Side-chain swaps in a minibinder against a DUF4806 domain protein

A tyrosine on one of the target's helices marks this binding site, in a patch it shares with a methionine and an isoleucine, with loops and charged side chains nearby. The target is a DUF4806 domain-containing protein from Clupeocephala, possibly just one domain of it, and the binder is a helical protein of 92 residues. All structures and binding effects described here are computed, and none is measured.

Target sequence: MLNLVLKQQAPPLAVSLLEPPAGADFPLKTNEDVDSMNEKLSDSAFMSGVVAMVGDIGGTSLDDATRRMMPYLLSNDLAVQFNLHGRHSKRKFREMRLYDVIYGGLKKNALTQETNHKDAEKALSKWFTGARARGGKRVRPQTQLLQLDDAPTQ

Starting binder sequence: MSLYKYVIIQLFRMYEAYGKKFKEFEPLYKKLQRLSEIFENNGGKFSKEERKEFLKFLREYAQAFENAGSSKGQYYYAKADYYEDLLVKLNQ

Folding the sequences together gives this model.
């Protein structure tokens, strides 16, 4: 009973859980999903809703927030097809409105709000570089960092 | 409001929003209720041992959201994983 009373009395100061806007199904799994989302994000109201939702995922630092937000946006199989600047025949993330989602999310987080574009770009470039090596959703267990001579270079 | 109190409130809200749809969450919800009662009975705090128990529970809770899948499962997994890290870092 006490737990139900506390739950019912959750103070107005408690941050409400945000729900994704209609049509914001993440993670994106295909290049068609990315192209469709990029068009939807041209709408400022939709962009603002996605920024708020993704930014609310949180993170204690720029790198931490990037590692939490990016796997939610892009499936692992899709993420390995990108890098920040589109080098080596990969898709250029920096030109997409998804970049503005990440950047906006970082600016809404009090622990990362001082991030500038240079810093965000560096963190994202690092994240994409690691996406192939991770193979998974995030780096929580230590990733084996010993690179074999025949590992692909990106 | 203490950080543990804030997190406990959010975990209840995540259950209501999504977790309650899955039978696998029923024992987790009962454990959340018990931990919340302990917290309140202690005057809004956990002992060292109780903090360890809560963090272990929070990891299990996060995993259950990931296993539930879909866009919502991944979203609430990300939030629960962040809360675990936040509590670990701020208890240092």

At the start, the binder's helix 4 makes most of the contacts, while helix 1 touches the target loop at Val15 and Leu17. Each mutant is made from the best design so far and compared with it.

Could p.Asp85Ser weaken the interaction with the target? Unlikely; it is predicted to stay similar. Binder Asp85, on helix 4, forms a salt bridge with target Arg68 but also lies near the like charge of target Asp64. Serine hydrogen-bonds to Arg68 instead, and the pose shifts. Losing an attraction and a repulsion together may roughly cancel out. The swap is not kept.

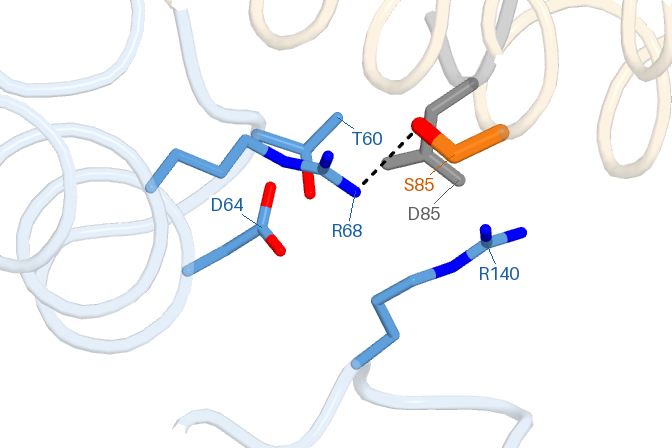
The p.Asp85Ser swap, with the old side chain in gray, the new one in orange, and target residues including Asp64 and Arg68 in blue. Each close-up shows one of several predicted models, with close polar atoms joined by dashes; the discussion ignores those that don't recur across predictions.

Will the target be bound less tightly after p.Lys72Arg? No, about equally tightly, by prediction. Lys72 on binder helix 4 pairs with target Glu19, whereas arginine finds no lasting partner despite having the same charge. The binder shifts, bringing its Leu3, Ser71 and Gln74 against target Leu6, Phe26 and Pro27 respectively, which may offset the lost salt bridge. Lysine stays.

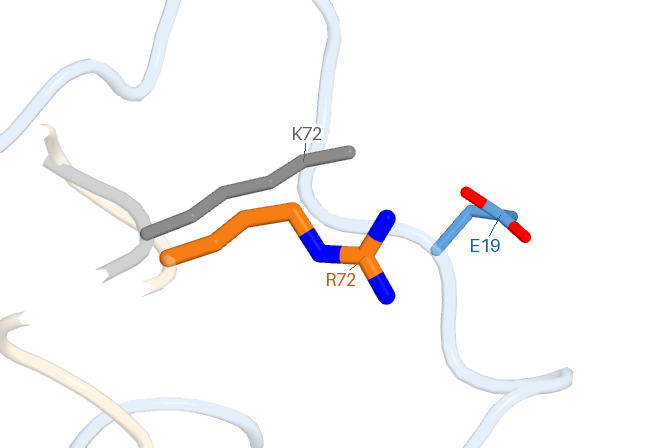
The p.Lys72Arg swap beside target Glu19.

Assuming the p.Arg13Leu mutant were built, would it beat the best design so far at binding the target? Most likely, yes, the prediction says. Arg13 on binder helix 1 hydrogen-bonds to the backbone of target Val15 and rests on Leu17. Leucine gives up that bond but lies along target Val15, Ser16 and Leu17, and in the adjusted pose binder Leu90 meets target Leu2. This largely nonpolar stretch of loop seems to suit a hydrophobic partner better than a charged one. The swap is carried forward.

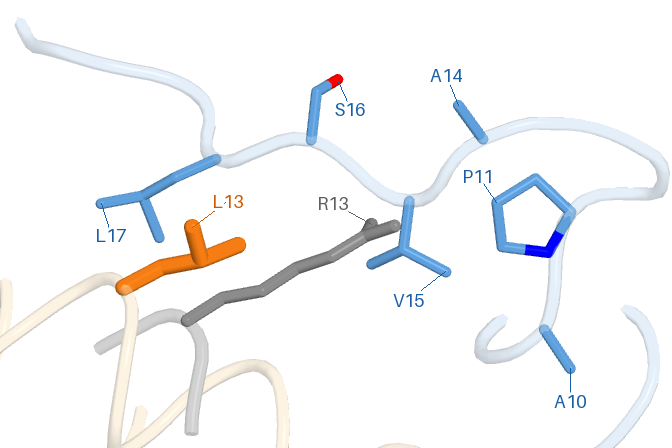
The p.Arg13Leu swap with the target segment that includes Val15, Ser16 and Leu17.

What does p.Ser71Asn do to target engagement? Much weaker engagement is predicted. Ser71 on binder helix 4 hydrogen-bonds to the backbone of target Ala24 and Phe26 and to target Tyr72, while touching Asp25. Asparagine replaces this network with a hydrogen bond to Asp25, and binder Gln74 loses contact with Tyr72. New contacts from binder Tyr75 to target Asp56 and binder Lys89 to target Thr60 do not compensate. Serine's small size probably lets it approach the loop backbone closely, and it is retained.

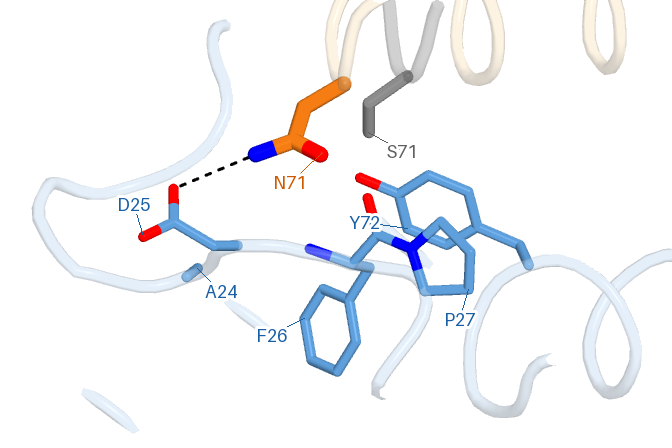
The p.Ser71Asn swap among target Ala24, Asp25, Phe26, Pro27 and Tyr72.

How does p.Ala68Ile compare with the best design so far? It is expected to underperform. Neither side chain at this position on binder helix 3 holds a contact with the target, yet the hydrogen bond from binder Ser71 to target Tyr72 disappears. The bulkier isoleucine may disturb the binder's own packing near the start of helix 4. The swap is dropped.

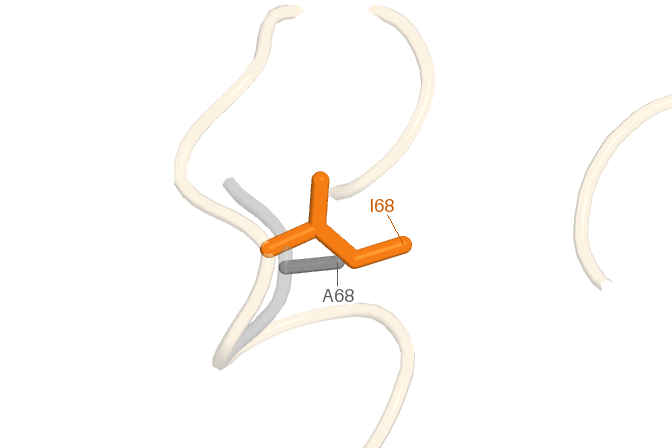
The p.Ala68Ile swap, with no target residue near enough to draw.

Could p.Tyr75Leu loosen the hold on the target? Unlikely; it is predicted to strengthen it. Tyr75 on binder helix 4 sits against target Pro20, Met53, Ile57 and Tyr72 and hydrogen-bonds to the Met53 backbone. Leucine loses the bond, keeps those neighbors and adds target Glu19. As the pose moves, binder Gln10 bonds to the backbone of target Ser16 and binder Lys72 meets Pro20, while binder Tyr6 and Leu90 leave target Gln9 and Leu2. A smaller aliphatic side chain may settle more comfortably into this hydrophobic patch. The swap joins p.Arg13Leu.

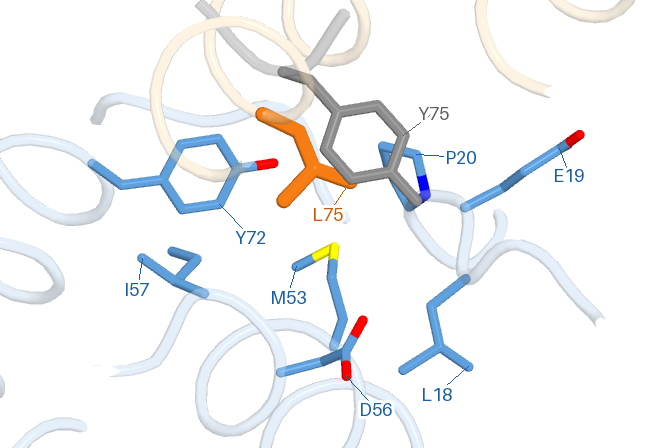
The p.Tyr75Leu swap with target residues including Pro20, Met53, Ile57 and Tyr72.

Will the target be held less tightly after p.Tyr29Lys? No, the computed binding is about the same. Position 29 on binder helix 2 has no persistent target contact with either residue. The pose shifts and binder Met1 reaches target Pro12, with no evident benefit. Tyrosine stays.

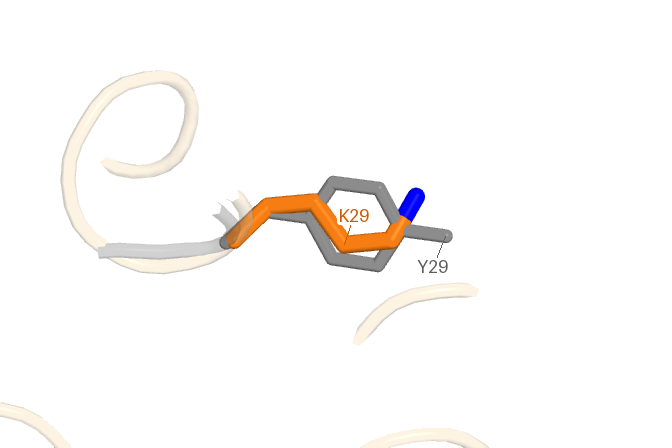
The p.Tyr29Lys swap, with the old binder laid onto the new pose and no target residue in drawing range.

If the p.Ser36Ala mutant were built, would it bind better than the best design so far? Probably not; they are predicted to be even. Ser36 on binder helix 2 only grazes target Val5, and alanine makes no regular contact, so removing the hydroxyl appears to cost the interface little. The swap is set aside.

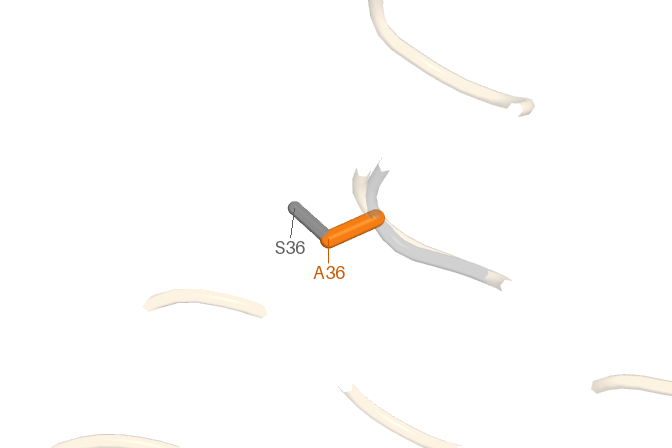
The p.Ser36Ala swap, with no target residue close enough to show.

What is the consequence of p.Lys45Glu for target engagement? Essentially no change is expected. The swap reverses a charge in a binder loop, but although the pose shifts, neither lysine nor glutamate has a steady partner on the target. That probably explains the indifference, and lysine remains.

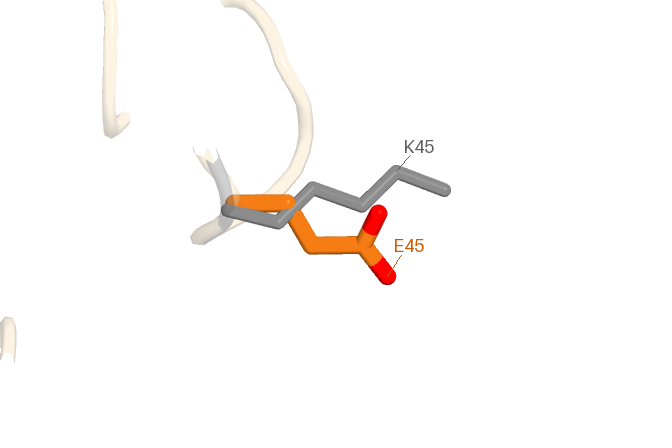
The p.Lys45Glu swap, with the old binder superposed on the new pose and the target too distant to draw.

How does p.Asp85Gln fare against the best design so far? It is predicted to do far worse. The salt bridge from binder Asp85 to target Arg68 is removed, and the mutant cannot be placed reliably on the target, so there are no new contacts to read. Charge loss alone is an unlikely cause, because serine is tolerated here in the starting design. The longer glutamine may fit poorly beside Arg68, though that is conjecture. Aspartate is kept.

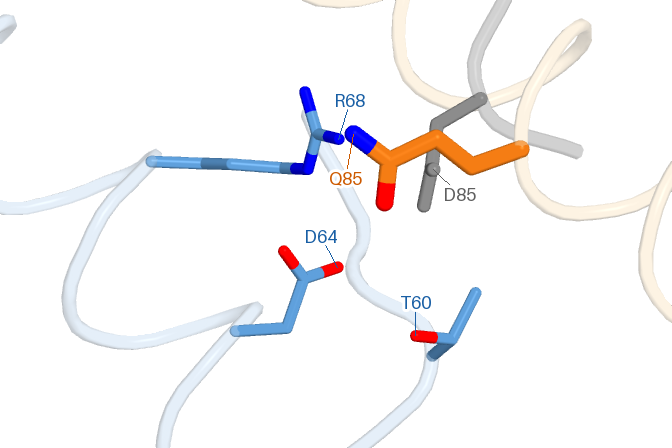
The p.Asp85Gln swap with target Thr60, Asp64 and Arg68.

Could p.Arg59Lys weaken the interaction? Unlikely; modelled binding stays similar. The swap preserves a positive charge on binder helix 3, where neither residue consistently touches the target. In the shifted pose, binder Lys72 gains contact with target Glu19, while binder Ile9 and Gln10 let go of target Val15 and Ser16. The swap is not adopted.

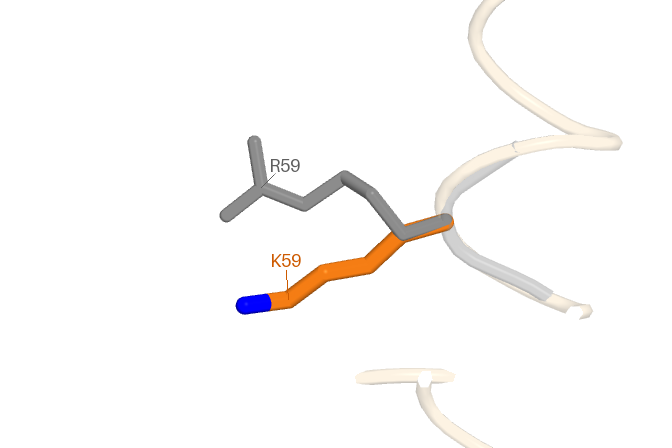
The p.Arg59Lys swap, with the old binder overlaid on the new pose and no target residue near enough to appear.

Will the target be bound less tightly after p.Gln74Leu? No, more tightly, according to the prediction. Both glutamine and leucine at this position on binder helix 4 lie against target Pro27 and Tyr72. The partners are unchanged, but their rings plausibly prefer a hydrocarbon neighbor to a polar amide, which is costly to shield from water. The pose also shifts, bringing binder Leu3 onto target Leu6. The swap is carried forward with p.Arg13Leu/p.Tyr75Leu.

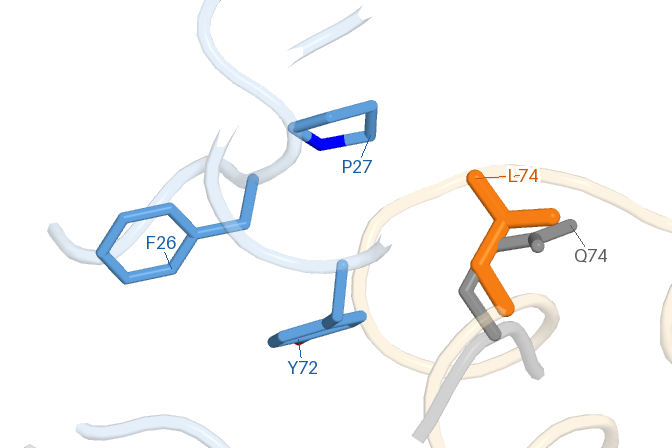
The p.Gln74Leu swap next to target Phe26, Pro27 and Tyr72.

Assuming the p.Ser71Tyr mutant were made, would it beat the best design so far? Probably not; it is predicted to fall far short. Binder Ser71 hydrogen-bonds to the backbone of target Phe26 and, through its own backbone, to target Tyr72. With tyrosine, no trustworthy arrangement of the complex emerges. Taken with the asparagine result, this suggests that there is little room beside the target loop, even for side chains able to hydrogen-bond. Serine stays.

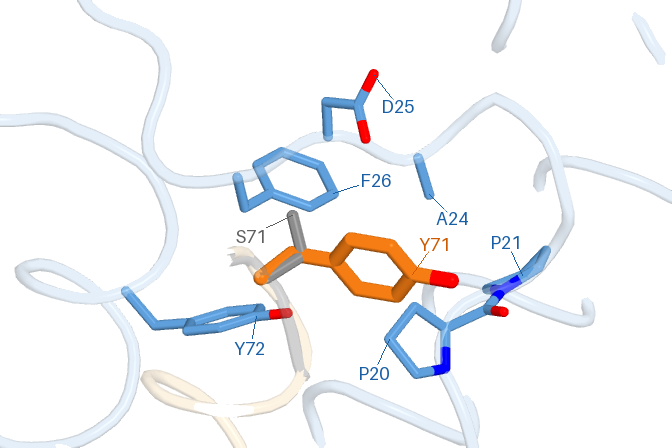
The p.Ser71Tyr mutant laid onto the earlier design's pose, with target residues including Ala24, Asp25, Phe26 and Tyr72.

What follows for target engagement from p.Tyr82Met? Weaker engagement is expected. Tyr82 on binder helix 4 covers target Gly58, Gly59, Thr60 and Arg68 and hydrogen-bonds to the Gly59 backbone. Methionine touches the same residues without that bond. Elsewhere, binder Ser71 gains contacts with target Asp25 and Tyr72, and binder Leu3 leaves target Leu6. Glycines leave a loop's backbone accessible, which may favor a flat ring bearing a hydroxyl. Tyrosine is retained.

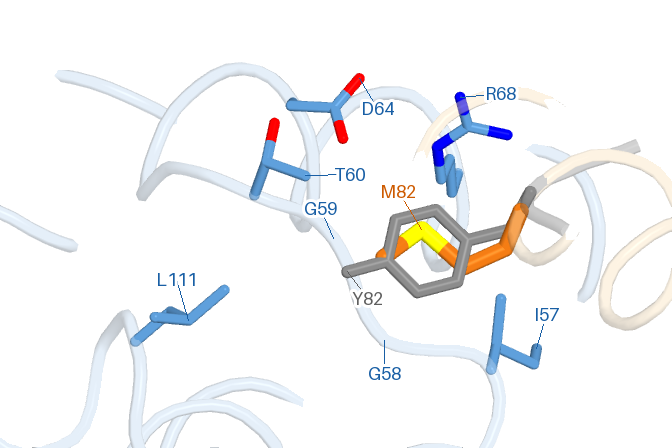
The p.Tyr82Met swap with target residues including Gly58, Gly59, Thr60 and Arg68.

How does p.Leu74Val measure up to the best design so far? It is predicted to underperform. Valine on binder helix 4 still touches target Pro27 and Tyr72, as leucine does, but the neighboring hydrogen bond from the backbone of binder Ser71 to Tyr72 is lost. Binder Leu3 gains contact with target Leu2. Valine is shorter and less suited to a helix, so shape may matter here as well as hydrophobicity. Leucine is kept.

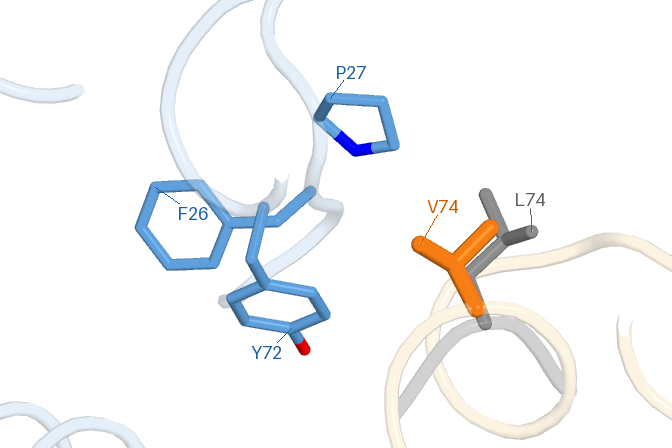
The p.Leu74Val swap next to target Phe26, Pro27 and Tyr72.

The best design overall is p.Arg13Leu/p.Gln74Leu/p.Tyr75Leu. It is predicted to bind far better than the starting design, and its interface is modelled with confidence.

Final binder sequence: MSLYKYVIIQLFLMYEAYGKKFKEFEPLYKKLQRLSEIFENNGGKFSKEERKEFLKFLREYAQAFENAGSSKGLLYYAKADYYEDLLVKLNQ

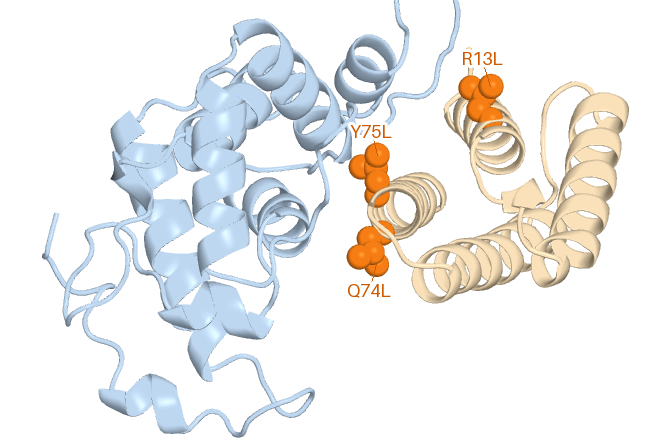
The whole final complex, with the target in pale blue, the binder in pale orange and the side chains of p.Arg13Leu/p.Gln74Leu/p.Tyr75Leu as orange spheres.

Against this target, the predictions favor leucine where the binder meets nonpolar surface: position 75 on the patch of target Pro20, Met53, Ile57 and Tyr72, position 74 on target Pro27 and Tyr72, and position 13 along target Ser16 and Leu17. They also favor side chains that bond to the backbone of the target's loops, namely a small serine at binder position 71 for Phe26 and a tyrosine at 82 for Gly59.

Salt bridges complete the modelled interface, from binder Lys72 and Lys79 to target Glu19 and Asp56, and from binder Asp81 and Asp85 to target Arg68, although those at 72 and 85 each appear dispensable. The predictions argue against larger residues at binder position 71, glutamine at 85, methionine at 82, valine in place of leucine at 74, and isoleucine at 68. They show no gain from the swaps tried at 29, 36, 45 and 59, which have little or no contact with the target.